Client: How does an antibody grip a mostly helical surface where greasy side chains sit right beside acidic and polar ones? The target is the GST C-terminal domain of mouse aminoacyl tRNA synthase complex-interacting multifunctional protein 2, and the binder is an antibody Fv.

Target sequence: LFGQKHNAVTLTLIDSWVDIAMFQLREGSSKEKAAVFRSMNSALGRSPWLVGNELTVADVVLWSVLQQTGGSSGAAPTNVQRWLKSCENLAPFSTALQ

Starting design: VH: QVQLQESGPGLVKPSETLSLTCTVSGFSPTKYQDHWVRQAPGKGLEWLGVILYNGAPAYNTPFTSRLTISVDTSKNQFSLKLSSVTAADTAVYYCARIGGILNAHWGQGTLVTVSS VL: EIVLTQSPDFQSVTPKEKVTITCRASQSVFFLLHWYQQKPDQSPKLLIKHTTILQSGIPSRFSGSGSGTDFTLTINSLEAEDAATYYCQQTGSGPFTFGQGTKLEIK

The predicted pose of the binder on its target:
């Protein structure tokens, strides 16, 4: 899963989502957090996972931060809601990423 | 205290290969992106390509047939080779290492002139 | 390829005033937009990464905002040393393109 080989553009995008999780989503203002959800919704409109057709560390870290911060209630955008459901299988990994 | 220094010939003849090396010194994160960026005299910045810590490269579209970026981790160096150069390739060439969220370092740049 | 269009191309500004520079992407780059400062004969310096993250050693008068396609760099109280050319760059999709630049000069 995390050992899959990725090209440089894909890896850059994965690393960028991790940064967004750690700053804008974890520590950001309400406005910044809302913007993160809009960005996630846009990305998830193009693919089932944040960075494409396969689960990456970007999904695991974003999920983990959302669990730590209480997550968005039923107000999350549609694609993010679907993704949240898909991520329920990530609970063991989110704990390990702490 | 990460420092980057470009090195290579300042003059290259048309149709030959431009070759540059970036030497990285000082402490650096374990995950990083090594970029080449150039700037023609009086013009803006042009991204050439990147190579990641795992050796995976990506190139700007106009350069995919002429550009190779490589890394030598034993020497803490990464390199650029641009084949079949013309006068349009005259520019200041910058190397940069970007690692972590608050960690970005650029070389001073080196002018490469393509002239017969 | 994502085209980044900056506005304005040039701006002459009085010290202490607030300056805004915009960057518009031809398609969404989410938060993956970065701001650089370049002074004459110097290498670019990263100011802000991922839209809002101020880099170490950069004065707090610099801030960034936006998402998706519309982004803004703000300098709240311009100082003389801020005269430079500013570039936005996106890493939302390869190739990682730069905007055309915005030159700020002091009146």
């Amino acid at each position: 899963l995390f050992g899959q080989k990725h090209n440089a553009v894909t890896l850059t995008l994965i690393d960028s989502w991790v940064d967004i999780a750690m700053f804008q989503l974890r520590e950001g203002s309400s406005k910044e957090k809302a913007a993160v959800f809009r960005s996630m919704n846009s990305a998830l409109g193009r693919s089932p996972w944040l960075v494409g057709n396969e689960l990456t560390v970007a999904d695991v870290v974003l999920w983990s931060v959302l669990q730590q911060t209480g997550g968005s209630s039923g107000a999350a955008p549609t694609n993010v809601q679907r993704w949240l459901k898909s991520c329920e299988n990530l609970a063991p990994f989110s704990t390990a990423l702490q | 205290q990460v420092q980057l220094q470009e090195s290579g010939p300042g003059l290259v003849k048309p149709s030959e290969t431009l070759s540059l090396t970036c030497t990285v010194s000082g402490f650096s994160p374990t995950k990083y992106q090594d970029h080449w960026v150039r700037q023609a005299p009086g013009k803006g910045l042009e991204w050439l390509g990147v190579i990641l810590y795992n050796g995976a490269p990506a190139y700007n579209t106009p350069f995919t047939s002429r550009l190779t970026i490589s890394v030598d981790t034993s020497k803490n160096q990464f390199s650029l080779k641009l084949s079949s150069v013309t006068a349009a390739d005259t520019a200041v060439y910058y190397c940069a290492r970007i690692g972590g969220i608050l960690n970005a370092h650029w070389g001073q740049g080196t002018l490469v002139t393509v002239s017969s | 390829e994502i085209v980044l269009t900056q506005s304005p191309d040039f701006q002459s500004v009085t010290p202490k005033e607030k300056v805004t520079i915009t960057c518009r992407a031809s398609q969404s780059v989410f938060f993956l937009l970065h701001w650089y400062q370049q002074k004459p004969d110097q290498s670019p310096k990263l100011l802000i990464k991922h839209t809002t993250i101020l880099q170490s050693g950069i004065p707090s008068r610099f801030s960034g905002s936006g998402s998706g396609t519309d982004f803004t760099l703000t300098i709240n109280s311009l100082e003389a040393e801020d005269a430079a050319t500013y570039y936005c760059q996106q890493t939302g999709s390869g190739p990682f393109t730069f905007g055309q630049g915005t030159k700020l000069e002091i009146k």

Consultant: In general, it has to cover the nonpolar patches while leaving polar groups with partners or access to water. All structures and outcomes here come from computational prediction, with nothing measured at the bench.

H: and L: mark the binder's heavy and light chains, target residues have no prefix, and numbering runs sequentially along each chain. Each round is compared with the parent, the best design so far.

Client: What happens with H:Asn54 to Glu together with L:His50 to Thr?

Consultant: Predicted binding is reduced, so the parent stays. L:His50, in CDR-L2, lies against Ser16 and Asp19, hydrogen-bonds to Ser16 and has a backbone hydrogen bond with Gln24. H:Asn54 only grazes His6 and Leu11. Threonine may be too short to stand in for histidine, but the variant cannot be placed reliably, and either change could be responsible.

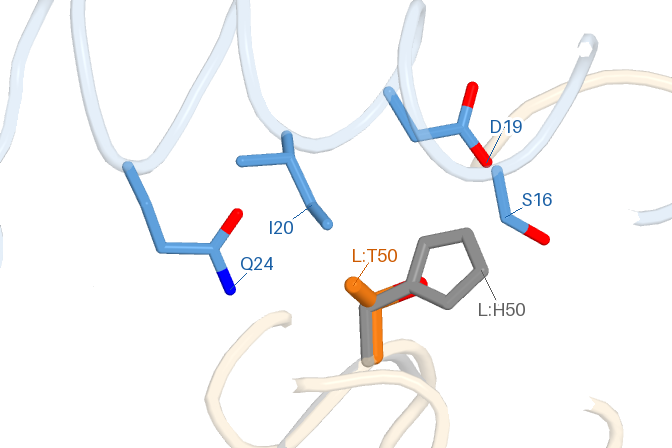
L:His50 to Thr beside Ser16, Asp19, Ile20 and Gln24, with the old side chain in gray, the new one in orange and target residues in blue. Each close-up shows one of several predicted models, with close polar atoms joined by dashes; the discussion ignores those that don't recur across predictions.

Client: And H:Leu52 to Phe?

Consultant: Predicted binding is essentially unchanged, and leucine is retained. This CDR-H2 residue rests on Ala8 and Leu11. Phenylalanine keeps both and reaches Thr12, while the hydrogen bond from L:Thr52 to Gln24 disappears. The patch seems to accept a larger hydrophobic group without rewarding it.

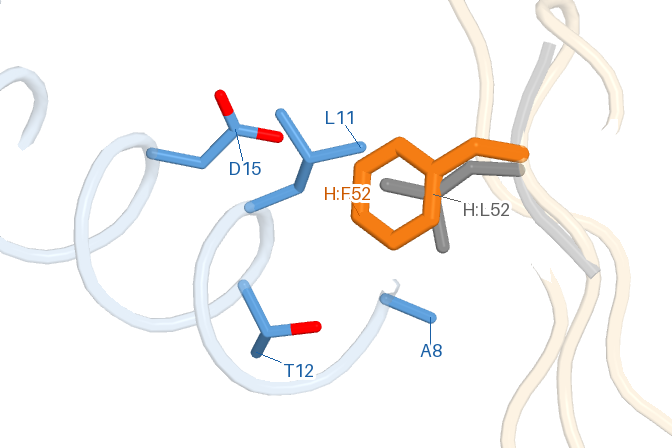
H:Leu52 to Phe near Ala8, Leu11, Thr12 and Asp15.

Client: What about L:Ser28 to Thr with L:Phe96 to Ser?

Consultant: That variant is expected to be a much weaker binder. In the parent, L:Phe96 of CDR-L3 covers Val9 and Thr12, whereas L:Ser28 merely brushes Ser42 and Arg46. No dependable complex emerges afterward. Trading a broad nonpolar ring for a small hydroxyl group is the likelier cause, though this round doesn't separate the changes.

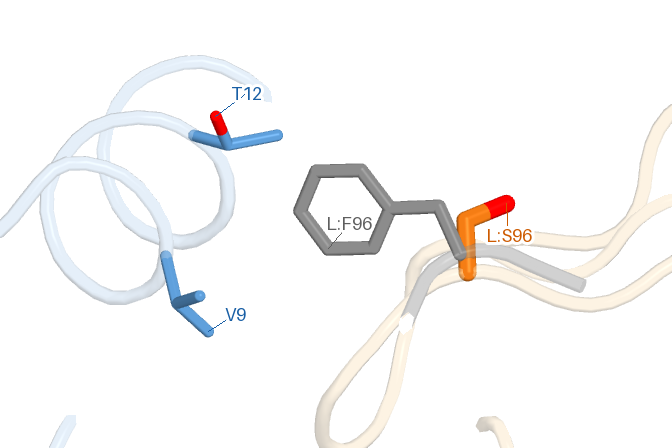
L:Phe96 to Ser beside Val9 and Thr12.

Client: How does L:Thr91 to Val fare?

Consultant: It is predicted to be harmful. This CDR-L3 threonine makes only glancing contact with Thr12 and Ser16, and with valine the binder's placement becomes uncertain. The side chains are similar in size, so the hydroxyl may matter, perhaps to loop structure. The target contacts don't explain the result.

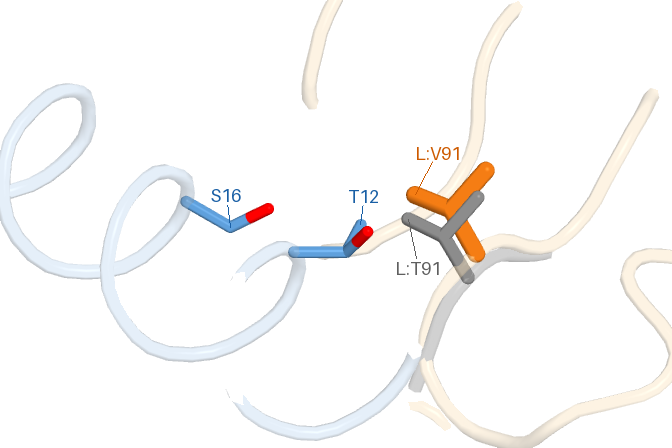
L:Thr91 to Val near Thr12 and Ser16.

Client: Suppose we combine H:Gln33 to Thr and L:His50 to Gln?

Consultant: Predicted binding is greatly reduced, with no trustworthy model of the complex. H:Gln33, in CDR-H1, lightly touches Thr12 and Asp15 in the parent. Glutamine in place of L:His50 could still form hydrogen bonds, but it lacks the ring that lies on Ser16 and Asp19. Both histidine replacements hint that this ring is useful, although each comes with another change.

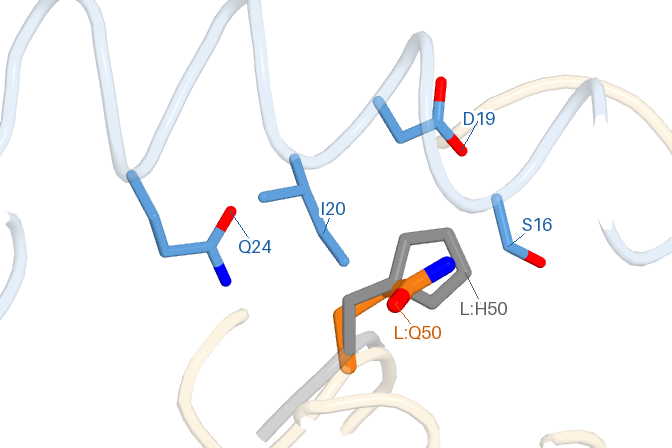
L:His50 to Gln among Ser16, Asp19, Ile20 and Gln24.

Client: What comes of H:Pro57 to Thr with L:Leu32 to Pro?

Consultant: Predicted binding is greatly improved, and this becomes the parent. Position H:57 skims Ala8 with either residue. In CDR-L1, L:Leu32 presses on Ser16, while proline only grazes Leu13 and Ser16. Its neighbors rearrange: L:Phe31 leaves Gln24 and Ala35 for Ser16 and Trp17, and L:Phe30 exchanges packing against Ser39 for a backbone hydrogen bond to it. A compact, rigid proline plausibly reshapes the loop and makes room for L:Phe31, but the credit belongs to the pair.

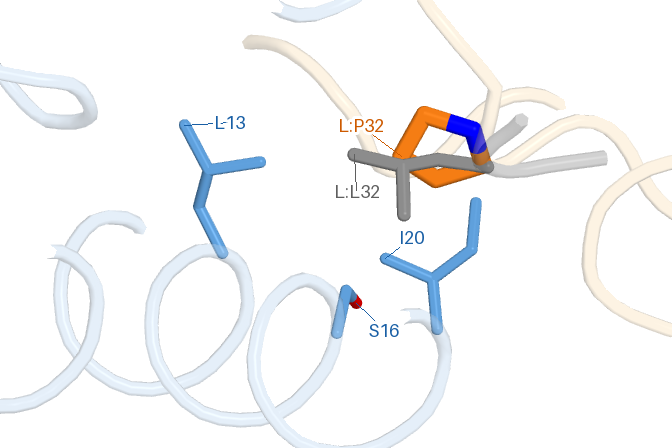
L:Leu32 to Pro near Leu13, Ser16 and Ile20.

Client: From that parent, what about L:Phe30 to Trp and L:Phe31 to Val?

Consultant: Together they are expected to hurt. L:Phe30 lies across Ser42, Ala43 and Arg46, but tryptophan keeps only Arg46 and loses the backbone bond to Ser39. Valine retains Trp17 and swaps Ser16 and Ile20 for Ser42 and Ala43. The whole binder shifts, forming new backbone hydrogen bonds but breaking the bonds from L:His50 to Asp19 and L:Thr52 to Gln24. The distribution of bulk in this loop may set how the antibody sits.

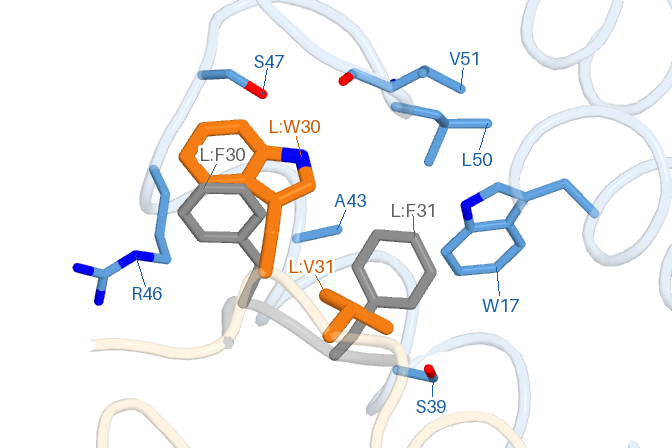
L:Phe30 to Trp and L:Phe31 to Val near Trp17, Ser39, Ala43 and Arg46, with the old binder laid onto the new pose.

Client: And H:Pro29 to Ile with L:Pro32 to Leu?

Consultant: This is expected to be a weaker binder. Position H:29 has no lasting contact with the target either way. The restored leucine leans on Ser16 again, L:Phe31 loses that contact, and the bonds from L:Phe30 to Ser39 and L:His50 to Asp19 vanish. That supports a loop-shaping role for L:Pro32, without excluding an indirect effect from the heavy chain.

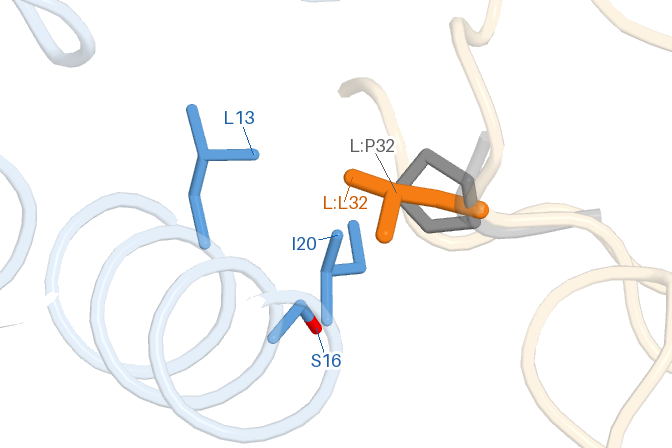
L:Pro32 to Leu near Leu13, Ser16 and Ile20.

Client: What does H:Ile101 to Leu do?

Consultant: It is predicted to be harmless, though it offers no clear gain and isn't carried forward. Both isomers lie against Asp19 and Phe23 from CDR-H3, suggesting that the exact branching matters little for a hydrophobic group of this size.

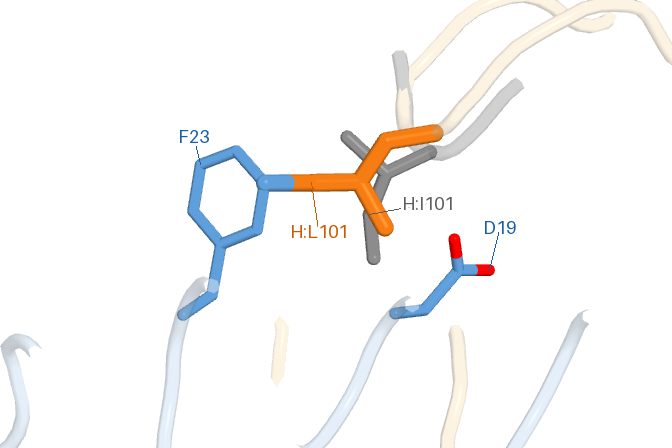
H:Ile101 to Leu beside Asp19 and Phe23.

Client: How about H:Leu52 to Tyr plus L:Phe96 to Arg?

Consultant: The pair is predicted to diminish binding sharply. The parent's leucine covers Ala8 and Leu11, and its phenylalanine covers Val9 and Thr12, while the variant finds no convincing position. Since a ring is tolerated at H:52, I suspect the charged arginine facing Val9, though tyrosine's hydroxyl could contribute.

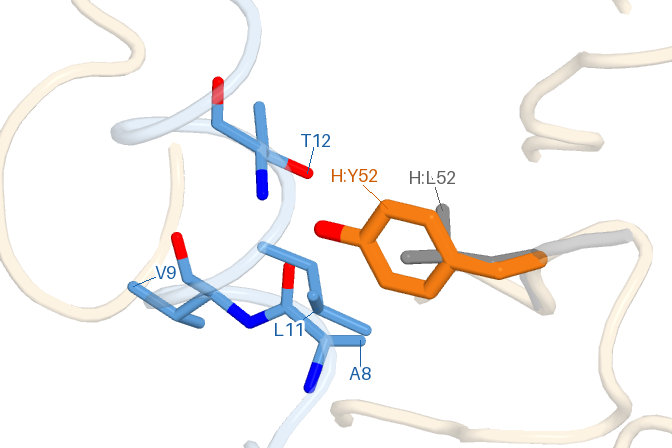
H:Leu52 to Tyr near Ala8, Val9, Leu11 and Thr12, with the variant laid onto the parent's pose.

Client: What about L:Gly92 to Leu and L:Gly94 to Leu?

Consultant: They are expected to hurt badly. These CDR-L3 glycines just brush Leu13 and Val9, respectively. L:Leu92 grazes both, L:Leu94 settles against Val9, and L:Phe31 picks up Ser39, but L:Phe30 loses its backbone bond to Ser39. Added contact evidently isn't enough. The loop may need glycine's small size or its freedom to adopt unusual backbone angles.

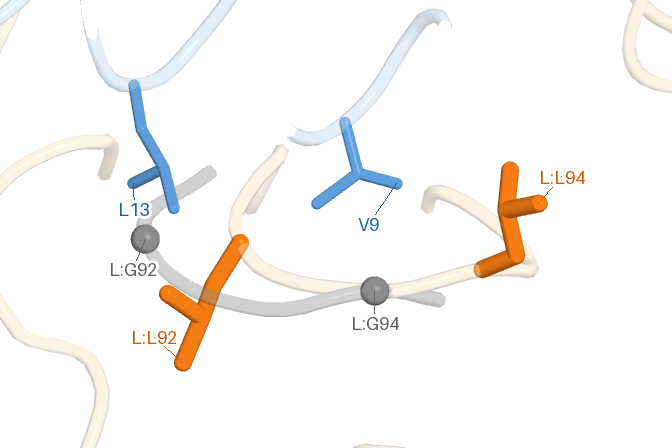
L:Gly92 to Leu and L:Gly94 to Leu beside Val9 and Leu13.

Client: And L:Ile53 to Glu with L:Phe96 to Arg?

Consultant: Predicted binding is severely reduced, leaving no reliable structure to inspect. In the parent, L:Ile53 of CDR-L2 rests on Phe23, and L:Phe96 on Val9 and Thr12. Both changes put charge where nonpolar contact was. Stripping water from charged groups is costly, so either could account for the loss.

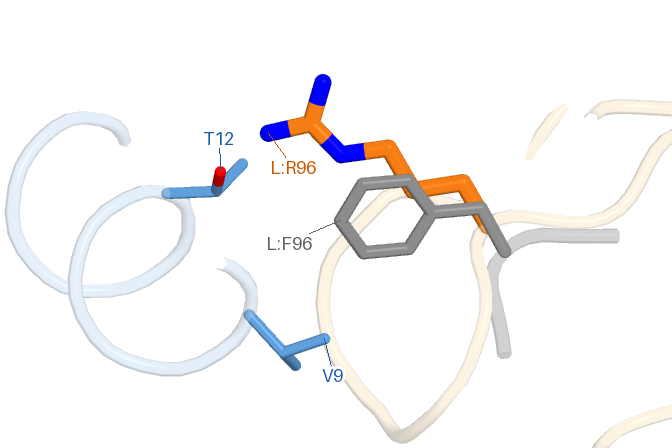
L:Phe96 to Arg beside Val9 and Thr12, with the variant laid onto the parent's pose.

Client: What does L:Phe96 to Thr do alone?

Consultant: It is predicted to be very harmful. With the ring over Val9 and Thr12 gone, the binder can no longer be placed with confidence. This round isolates the position, and it agrees with the serine and arginine variants: a large nonpolar surface appears necessary here.

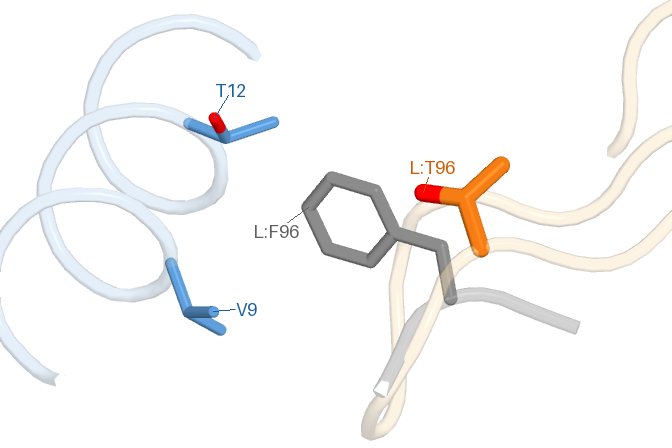
L:Phe96 to Thr beside Val9 and Thr12.

Client: How do L:Ser28 to Arg and L:Phe31 to Val fare?

Consultant: They are predicted to diminish binding. Arginine turns a light touch on Ser42 and Arg46 into a hydrogen bond to Ser42, while valine holds Trp17 and Ile20 but loses Ser16. Both variants carrying L:Val31 fall behind, so the wider phenylalanine may fit better, though neither tests it alone.

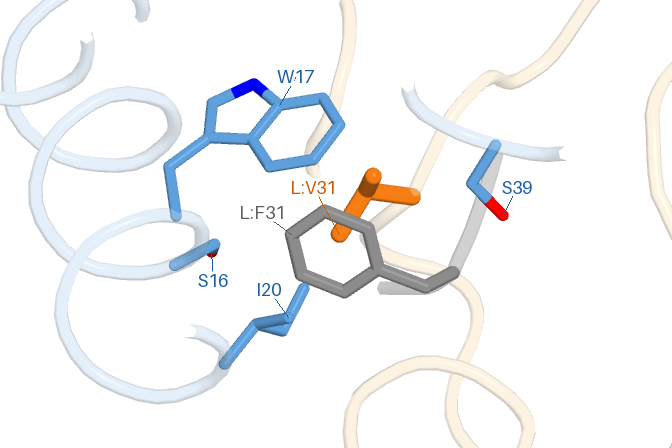
L:Phe31 to Val among Ser16, Trp17, Ile20 and Ser39.

Client: What happens with L:Phe30 to Ile?

Consultant: That change is predicted to boost binding, giving a new parent. Isoleucine keeps Ser42, Ala43 and Arg46, and nestles against Ser39 in place of the backbone hydrogen bond. Nearby, L:Ser28 gains a hydrogen bond to Arg46. A smaller branched side chain may let the loop sit more comfortably along this helix than phenylalanine or tryptophan does.

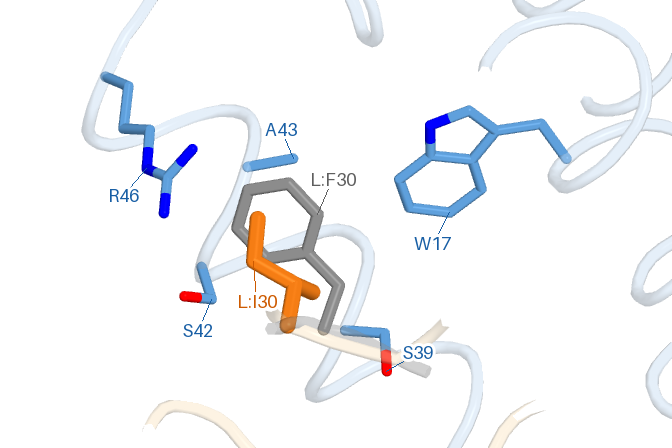
L:Phe30 to Ile near Trp17, Ser39, Ser42, Ala43 and Arg46.

Client: And L:Gly94 to Met?

Consultant: The result is expected to be a far weaker binder. Methionine lies against Ala8 and Val9, where glycine only skims Val9, and CDR-H2 gains contacts with His6, Asn7 and Leu11. Across the interface, however, Arg46 loses its hydrogen bonds with L:Ser28 and its contact with L:Ile30. As in the double leucine variant, bulk here seems to unsettle CDR-L1.

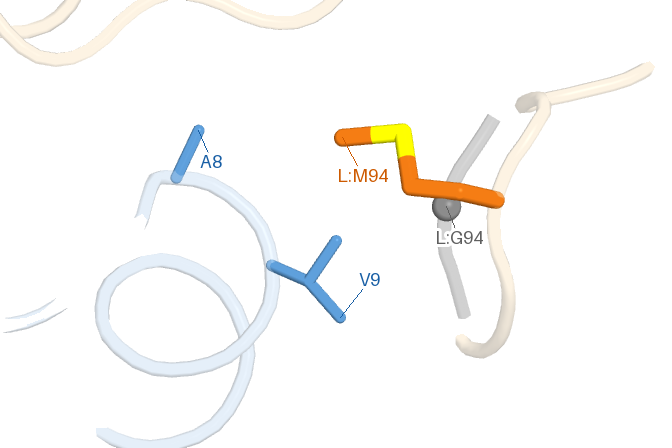
L:Gly94 to Met beside Ala8 and Val9.

Client: What about L:Lys49 to Asn?

Consultant: Predicted binding is reduced. This framework lysine forms a salt bridge with Asp19, whereas the shorter, neutral asparagine has no consistent target contact. The bond from L:His50 to Asp19 also goes. H:Tyr53 gains contact with Leu11 and a hydrogen bond to Asp15, apparently too little to compensate.

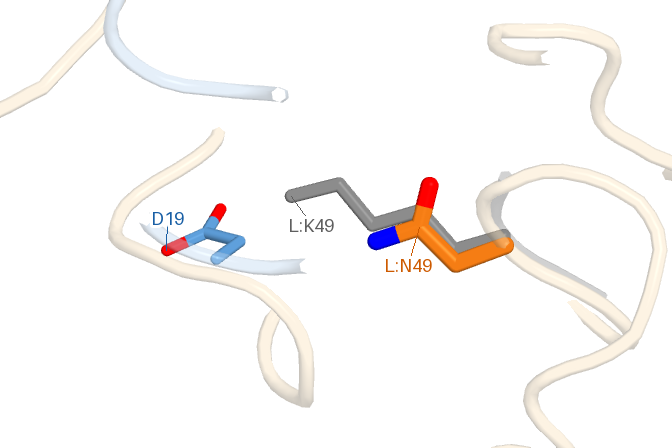
L:Lys49 to Asn beside Asp19.

Client: Which design comes out best overall?

Consultant: The one carrying H:Pro57 to Thr, L:Leu32 to Pro and L:Phe30 to Ile. It is expected to be a much stronger binder than the start, and its interface is modelled with confidence.

Final design: VH: QVQLQESGPGLVKPSETLSLTCTVSGFSPTKYQDHWVRQAPGKGLEWLGVILYNGATAYNTPFTSRLTISVDTSKNQFSLKLSSVTAADTAVYYCARIGGILNAHWGQGTLVTVSS VL: EIVLTQSPDFQSVTPKEKVTITCRASQSVIFPLHWYQQKPDQSPKLLIKHTTILQSGIPSRFSGSGSGTDFTLTINSLEAEDAATYYCQQTGSGPFTFGQGTKLEIK

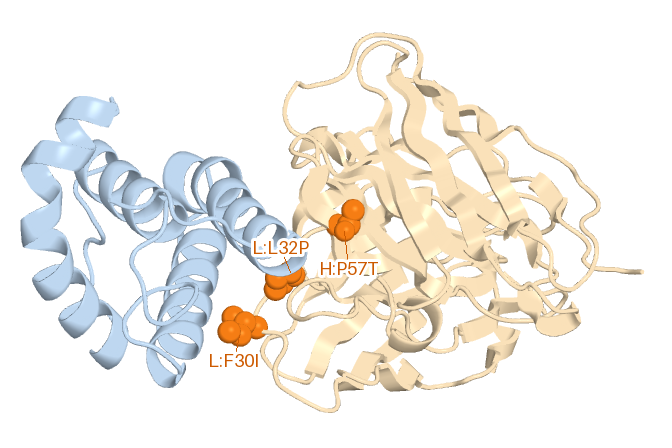
The whole final complex, with the target in pale blue, the binder in pale orange and the side chains that differ from the start as orange spheres.

Client: So what does this target want from a binder?

Consultant: The predictions favor nonpolar cover with well-placed polar partners. The clearest cases are the large hydrophobic ring of L:Phe96 over Val9 and Thr12, and the positive charge of L:Lys49 at Asp19. L:His50 also bonds to Asp19 and L:Thr52 to Gln24, though neither is tested alone.

In CDR-L1, they favor a branched aliphatic L:Ile30 along the helix from Ser39 to Arg46, with L:Ser28 bonding to Arg46. Paired changes point to an aromatic L:Phe31 against Ser16, Trp17 and Ile20, followed by a compact L:Pro32. H:Leu52 and H:Ile101 each tolerate the hydrophobic substitute tried alone.

They argue against polar or charged residues at L:96, valine in place of L:Thr91, and bulky replacements for L:Gly94. An added contact is worth having only if the rest of the interface stays seated.